Designing a helical minibinder against an iron-molybdenum cofactor biosynthesis protein

A tyrosine on a surface loop was the most distinctive residue of this site, offering both an aromatic ring and backbone groups for hydrogen bonding. It belonged to a dinitrogenase iron-molybdenum cofactor biosynthesis domain-containing protein from Bacillota. All structures and binding effects described here were computed, and none was measured.

Target sequence: MMIAAATEENGMSAVIPDTMERAKGVMLFDLETDDPPRFVTENLAKHIVEAQCEALLCGFIYDTQFFETVAGAGVTRYLAAGLTVEEAVTAMNAYQLNMIPDYVGGPGCSDHGHDHEDCGCEKS

Starting binder: NAIRAQIRELLYRVIAQFIRIIIQYLRAYRHRRRRRRSAAEVIRRLVQDLRNPLRLFLRKVRRILSQ

Folding the sequences together gives this model.
Amino acid sequence: MMIAAATEENGMSAVIPDTMERAKGVMLFDLETDDPPRFVTENLAKHIVEAQCEALLCGFIYDTQFFETVAGAGVTRYLAAGLTVEEAVTAMNAYQLNMIPDYVGGPGCSDHGHDHEDCGCEKS
Amino acid sequence: NAIRAQIRELLYRVIAQFIRIIIQYLRAYRHRRRRRRSAAEVIRRLVQDLRNPLRLFLRKVRRILSQ
């Protein structure tokens, strides 16, 4: 079972940032083997798909093309912001993570239909 | 006996996770009408995303039965 985790540094103790776009790279690791984890810093969606990852542990996803590539390949996205990779895996195994069903529309300002606002755009 | 209780508890957890994922999709679809996703595409992605918690469940059952 291949897993991807978006982090700012290489390591299974690295923290998962609040948004996918803040990640420096992705940890790629297999829960079924003792193979050493890999860390990739470029072409993140391509590596996640080519490694046949079943899940991605990350923050909110703003990049539409990244989301469509990962979700279209059948990679389950879990919201794990603020956890280490190890903590996020434990939480995933315990069914404690919410999944990410869709990307955040546009750069924080396209979430329309509620008079509510996390990006400072709610006044427009 | 104890094995059956472990598997039953795990079954309740995966069912709860399925329900949570379904609810998250319903909320996203309701609040994201401008994304222009077809109902068929939403359902396909939902079905794909249910596979991971199912595979986690099956992995855990195998471990319990091999003890």

The binder had 67 residues, arranged as two helices and a connecting loop. Helix 1 followed the target loop from that tyrosine, Tyr95, past Met99 and Pro101. Helix 2 crossed the target strand bearing Thr76 and Arg77 and returned to Tyr95. Each mutant was compared with the working design, the best sequence up to that point. Mutated residues always belong to the binder.

Arg35 to Glu with Arg45 to Thr was predicted to diminish binding. Position 35 had no lasting contact in either form. Arg45 had formed a salt bridge with target Glu68 and rested against Ala71, whereas the short threonine only grazed target Arg77 and Pro101. Both mutations also made the binder less positive, a possible disadvantage against an acidic target.

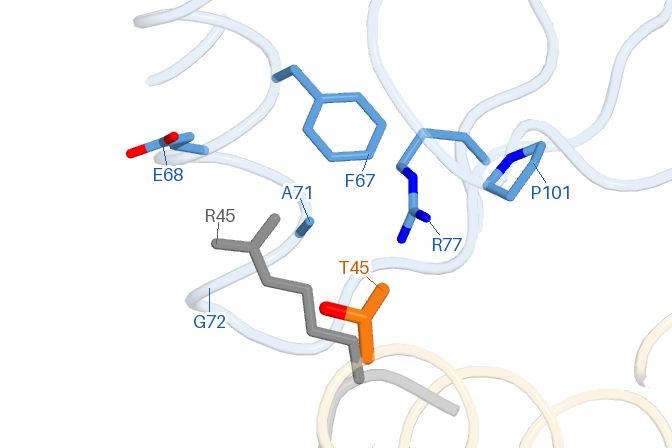
Arg45 to Thr near target Glu68, Ala71, Arg77 and Pro101, with the old side chain gray, the new one orange and target residues blue. The close-ups each come from a single predicted structure, whose polar contacts are dashed; the text goes by what most predictions agree on, which may be fewer bonds.

Gln17 to His with Arg45 to Thr was predicted to be neutral. Histidine stayed against target Tyr95 and hydrogen-bonded to its backbone instead of that of Leu97, and the binder moved. The salt bridge from position 45 was again lost, so it was apparently dispensable, unless the histidine compensated.

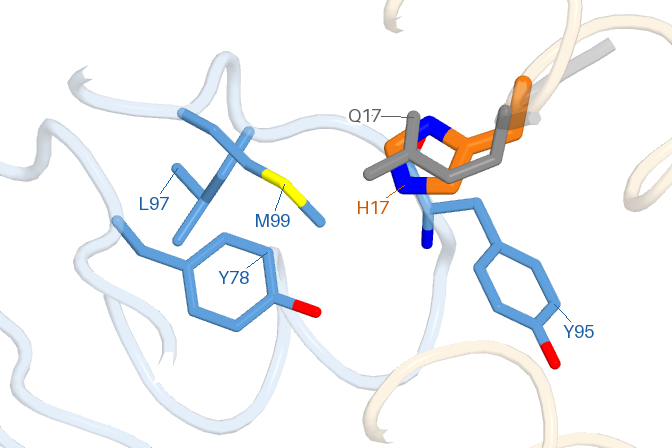
Gln17 to His beside target Tyr95 and Leu97.

Arg32 to Asn with Pro53 to Ala was predicted to boost binding, and this mutant became the working design. Asn32 hydrogen-bonded to target Asp102, where arginine had reached the backbone of Tyr103. Ala53 gave up proline's packing against target Tyr95 but kept the backbone hydrogen bond, and binder Arg35 and Arg44 found backbone partners on the target. Removing a proline may have steadied helix 2, although neither mutation was tested alone.

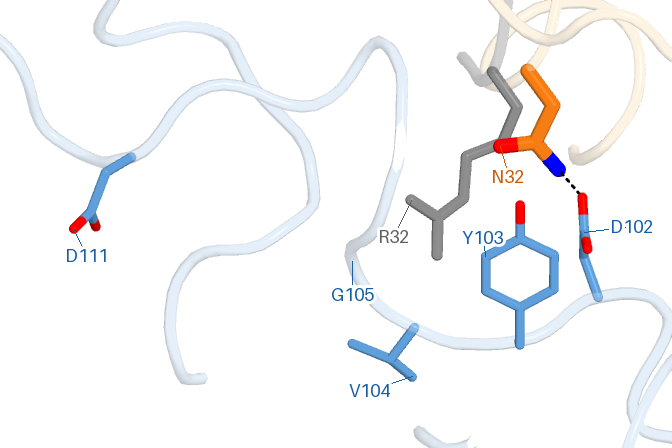
Arg32 to Asn near target Asp102 and Tyr103.

A neutral effect was predicted for Gln17 to Phe with Phe18 to Met. Phe17 traded a hydrogen bond to the backbone of target Leu97 for contact with Tyr78 while staying against Tyr95, perhaps an even exchange. Position 18 remained clear of the target.

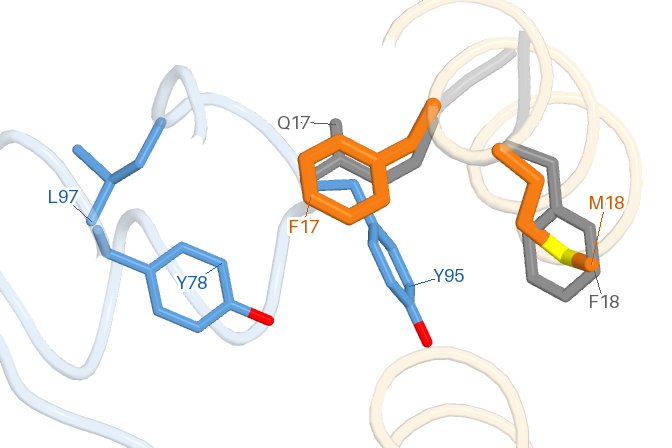
Gln17 to Phe and Phe18 to Met, with target Tyr78, Tyr95 and Leu97.

Tyr25 to Phe with Arg34 to Thr was predicted to diminish binding greatly. Tyr25 had hydrogen-bonded to target Arg77 and lain against Met99 and Pro101. Phenylalanine, lacking only the hydroxyl, kept none of these contacts, which suggested that the hydroxyl helped seat the ring. Thr34, however, also lost arginine's contact with target Gly108.

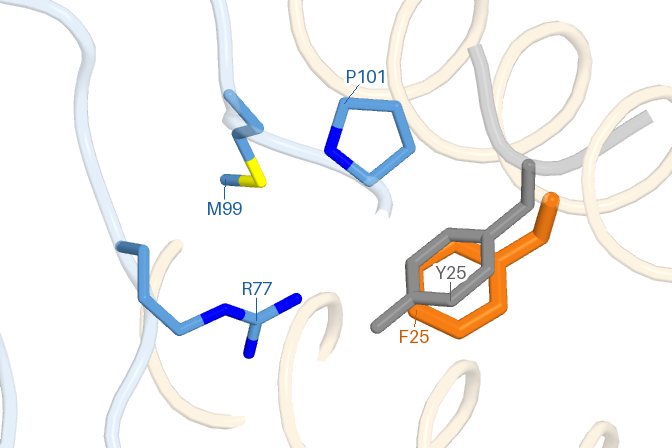
Tyr25 to Phe near target Arg77, Met99 and Pro101.

The combination of Arg13 to Tyr, Ile21 to Glu, Asp49 to Arg and Lys60 to Phe was predicted to be strongly deleterious. The binder could not be placed reliably, so only the old contacts offered clues. Asp49 had paired with target Arg77, which an arginine would probably repel, and Glu21 put a charge where isoleucine had covered target Met99.

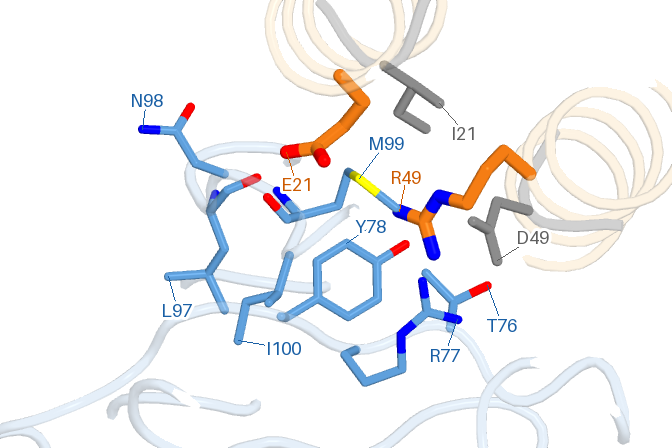
Asp49 to Arg and Ile21 to Glu, overlaid on the earlier pose near target Thr76, Arg77 and Met99.

Val14 to Phe, Gln24 to Val, Arg35 to His and Ala53 to Tyr together were predicted to diminish binding sharply. His35 lost arginine's salt bridge to target Asp102 and its backbone hydrogen bonds, while Val24 left target Asn98 and Met99 for Pro101. Both new rings touched target Tyr95, and crowding there may explain why the binder moved.

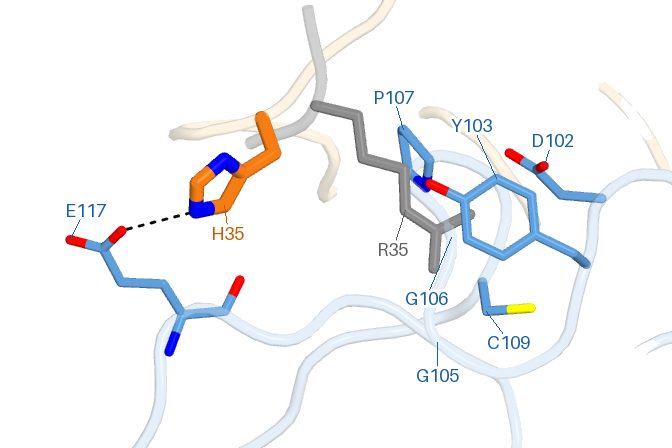
Arg35 to His near target Asp102, Tyr103 and Gly105.

Arg34 to Glu, Arg37 to Ala, Arg44 to Val and Phe57 to Tyr were jointly predicted to be deleterious. All three former arginine positions lost touch with the target, and Arg37's salt bridges to target Glu68 and Asp102 disappeared. Tyr57 preserved the backbone bond to target Tyr95, making the loss of positive side chains the likelier cause.

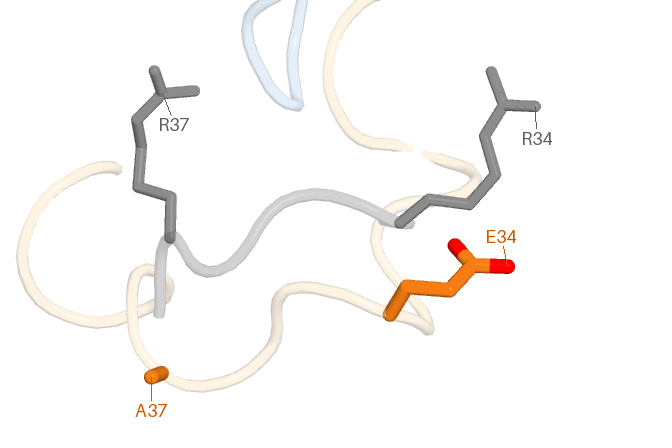
Arg37 to Ala and Arg34 to Glu, with the old binder overlaid on the new pose and no target residue close enough to be drawn.

For Gln24 to Arg, Tyr25 to Leu, Arg44 to Pro and Asp49 to Glu, the prediction was strongly deleterious. No dependable arrangement of the complex emerged. Binder Gln24, Tyr25 and Asp49 had all touched target Met99, so this patch was disturbed from both helices, and proline may also have distorted helix 2.

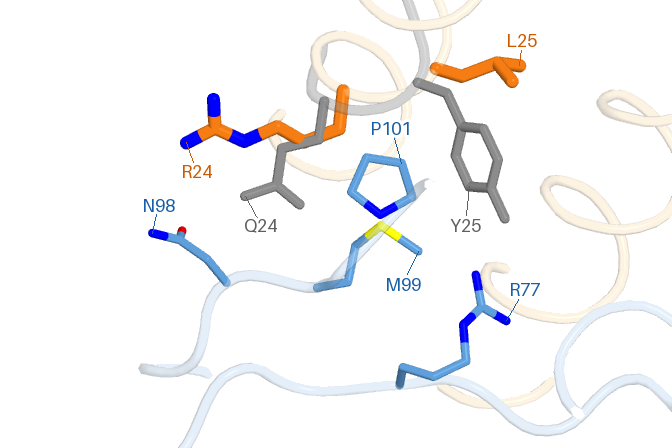
Gln24 to Arg and Tyr25 to Leu, overlaid on the earlier pose near target Arg77, Asn98, Met99 and Pro101.

Val14 to Lys with Lys60 to Arg was predicted to diminish binding severely. Arg60 remained at target Asn93, now bonding to its backbone. Lys14 still touched target Tyr95, but binder Gln24 and Tyr25 came away from Met99. A charge in place of the small hydrophobic valine may have unsettled helix 1.

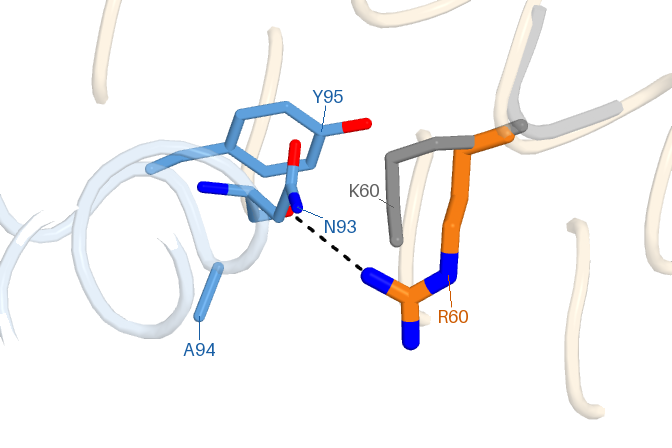
Lys60 to Arg beside target Asn93.

A mutant carrying Tyr25 to Arg, Arg37 to Val, Arg55 to Met and Arg59 to Lys was predicted to be highly deleterious. Arg25 brought a positive charge close to target Arg77, probably replacing a hydrogen bond with repulsion. Val37 and Met55 forfeited salt bridges to target Glu68, Asp102 and Glu54, which a new one from Lys59 to target Glu32 evidently did not offset.

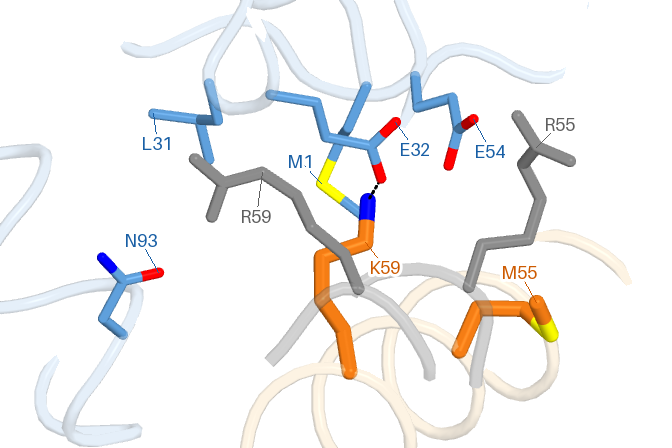
Arg59 to Lys and Arg55 to Met near target Glu32 and Glu54.

Arg37 to Tyr, Asp49 to Phe, Ala53 to Leu and Arg62 to Tyr were together predicted to diminish binding greatly. Phe49 lay against target Thr76, Tyr78 and Met99 but could not reproduce aspartate's hydrogen bond to Thr76 or salt bridge to Arg77. Tyr37 likewise exchanged salt bridges for packing. Bulk appeared to be a poor substitute for charge pairing here.

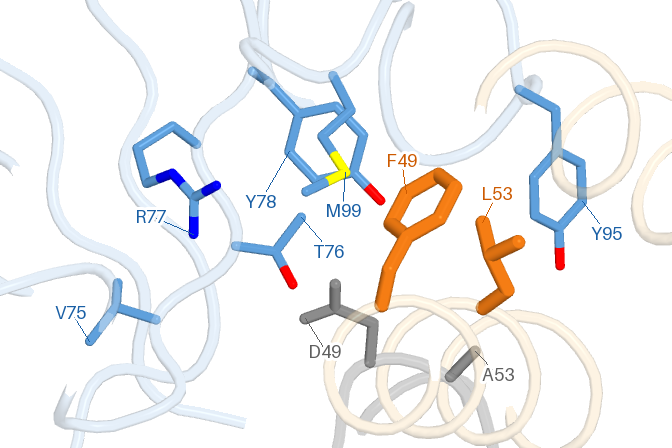
Asp49 to Phe and Ala53 to Leu near target Thr76, Arg77, Tyr95 and Met99.

A strongly deleterious effect was predicted for Ile21 to Tyr, Arg35 to His, Leu56 to Tyr and Lys60 to Glu. Both tyrosines gained contacts, but Tyr56 abandoned target Tyr95 while reaching toward Ile3, Glu54 and Ala55, and the binder was displaced. His35 made no lasting contact, and Glu60 scarcely reached target Asn93. The larger rings may have fitted only at the expense of neighboring interactions.

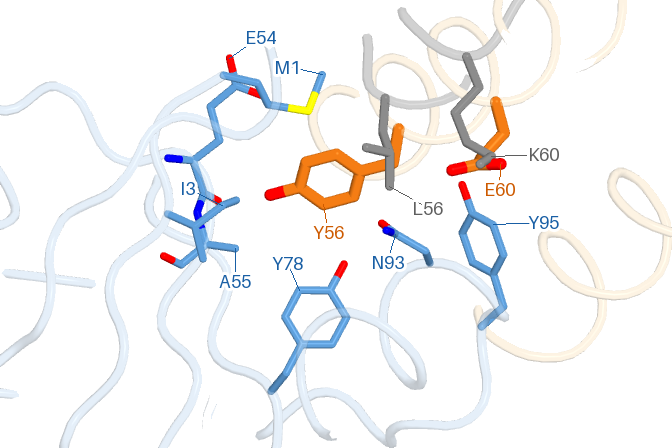
Leu56 to Tyr and Lys60 to Glu near target Met1, Glu54, Asn93 and Tyr95.

Arg44 to Ile, Leu56 to Val, Phe57 to Ile and Arg62 to Lys were predicted, as a set, to diminish binding steeply. Ile44 lost the bond to the backbone of target Gly72, and Val56 fell short of target Met92. These modest changes did not fully explain the drop, although three new beta-branched residues could have weakened helix 2.

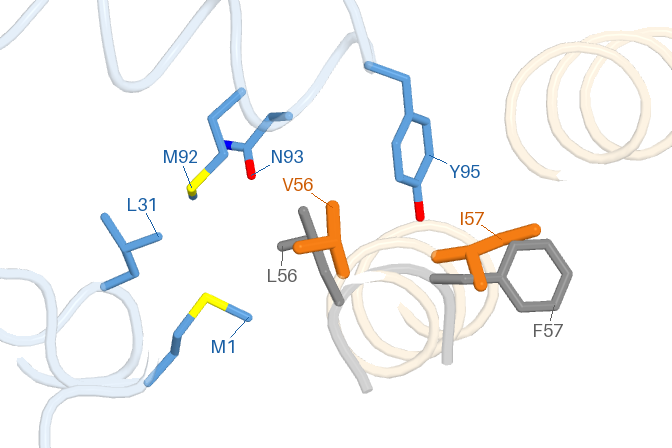
Leu56 to Val and Phe57 to Ile near target Met1, Met92 and Tyr95.

The mutant with Val14 to Asn, Ile21 to Pro, Tyr25 to Asn and Gln48 to Met was predicted to be severely deleterious. Asn14 only brushed target Tyr95, and Asn25 hardly reached target Met99 and Pro101, while Met48 stayed against target Gly74. Helix 1 thus lost much of its hydrophobic face, and the proline probably strained it.

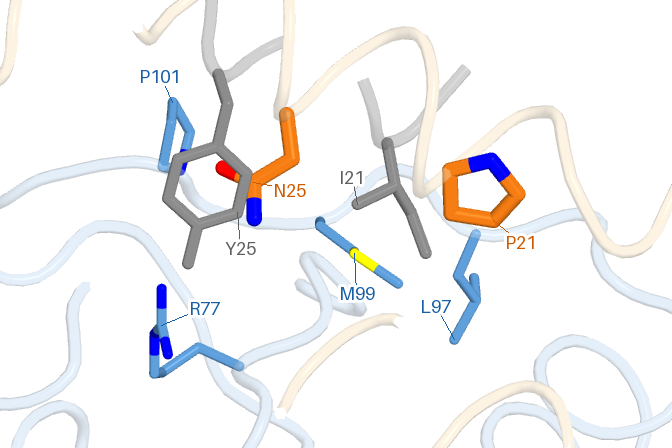
Tyr25 to Asn and Ile21 to Pro near target Arg77, Met99 and Pro101.

Arg20 to Lys with Leu56 to Lys was predicted to diminish binding. Lys20 bonded to target Asn98 instead of the Tyr95 backbone. Lys56 still touched target Met1 and Tyr95 but replaced packing against Met92 with a backbone hydrogen bond, and the binder shifted. This hydrophobic patch probably suited leucine better than a charged group.

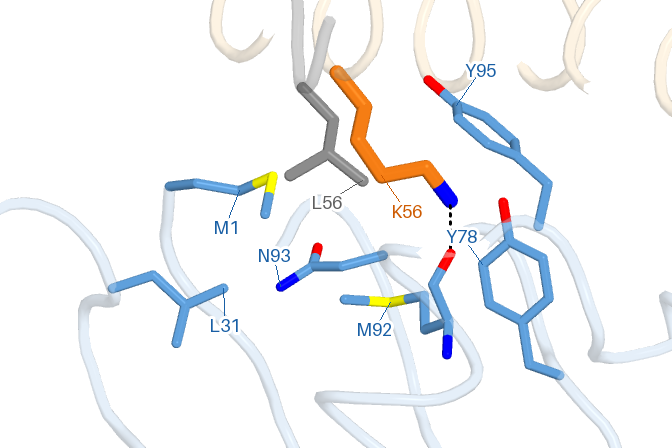
Leu56 to Lys among target Met1, Met92 and Tyr95.

Gln17 to Met, Gln24 to Tyr, Arg34 to Lys and Leu56 to Gln gave a mutant predicted to be deleterious. Tyr24 spanned target Asn98, Met99 and Pro101, but binder Tyr25 and Ala28 lost Pro101, perhaps displaced by the new ring. Gln56, like lysine before it, exchanged packing against target Met92 for hydrogen bonding.

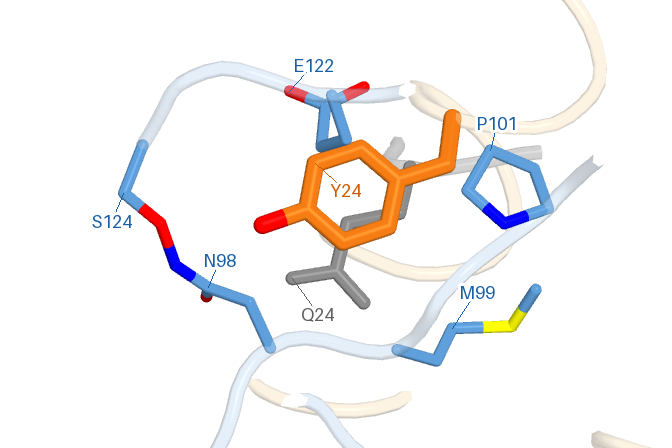
Gln24 to Tyr beside target Asn98, Met99 and Pro101.

Gln17 to Phe, Gln24 to Leu, Arg36 to His and Ser38 to Pro were together predicted to be beneficial, and all four passed into the working design. Phe17 lay between target Tyr95 and Met99, and Leu24 rested against target Asn98 and Pro101. Hydrophobic contact seemed to repay the loss of hydrogen bonds from both glutamines and from binder Tyr25 as the binder repositioned. His36 and Pro38 made no lasting contact but may have shaped the loop. Because Phe17 had earlier appeared in a neutral mutant, it could not be credited alone.

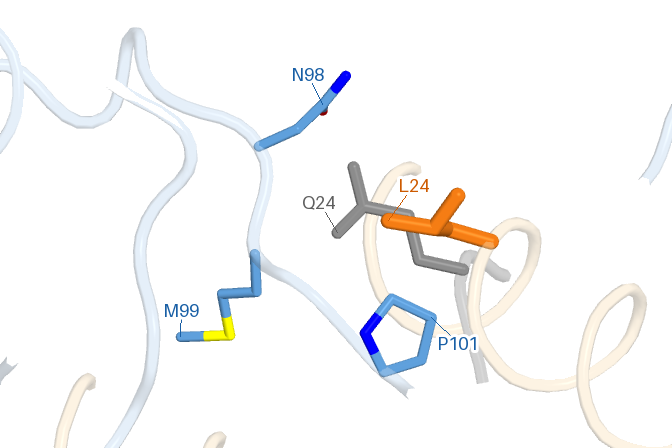
Gln24 to Leu beside target Asn98, Met99 and Pro101.

The predicted effect of Val14 to Leu with Lys60 to Asn was neutral, and neither mutation was kept. Despite some repositioning, Leu14 preserved the contact with target Tyr95 and Asn60 the bond to the backbone of target Asn93, so both apparently did the same jobs as before.

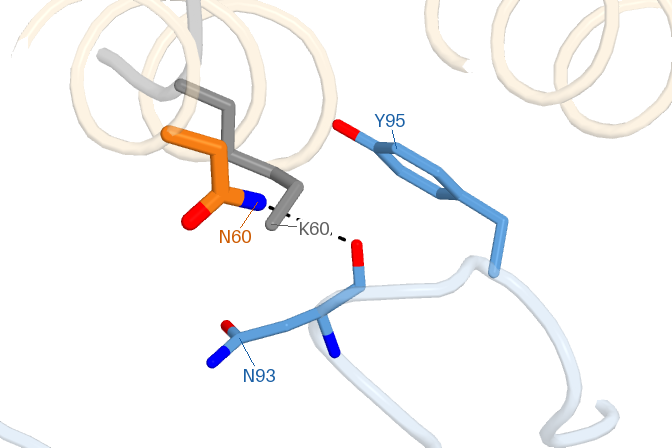
Lys60 to Asn near target Asn93 and Tyr95.

The best design therefore carried Gln17 to Phe, Gln24 to Leu, Arg32 to Asn, Arg36 to His, Ser38 to Pro and Pro53 to Ala. Its interface was modelled with confidence, and it was predicted to bind far better than the starting binder.

Final binder: NAIRAQIRELLYRVIAFFIRIIILYLRAYRHNRRRHRPAAEVIRRLVQDLRNALRLFLRKVRRILSQ

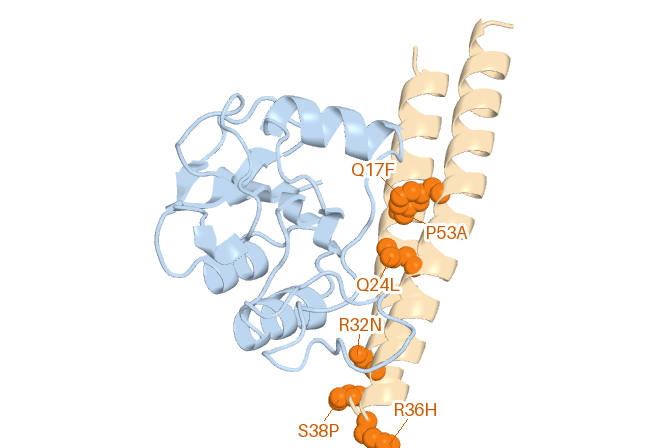
The whole final complex, with the target pale blue, the binder pale orange and side chains that differ from the start as orange spheres.

The predictions favored a hydrophobic face running from target Tyr95 to Met99 and Pro101, although mutations made in groups left individual contributions uncertain. On the binder, this meant valine or leucine at 14, isoleucine at 21, tyrosine at 25, and phenylalanine at 17 together with leucine at 24. Alanine suited position 53, and leucine suited 56, against target Met1, Met92 and Tyr95. The favored polar partners were binder Asp49 for target Thr76 and Arg77, and binder Asn32 and Arg37 for target Asp102. Every mutant that replaced Ile21, Tyr25, Asp49 or Leu56 was predicted to bind less well. The predictions also argued against charges on the hydrophobic face, positive groups facing target Arg77, prolines within the helices, and removing several interface arginines at once.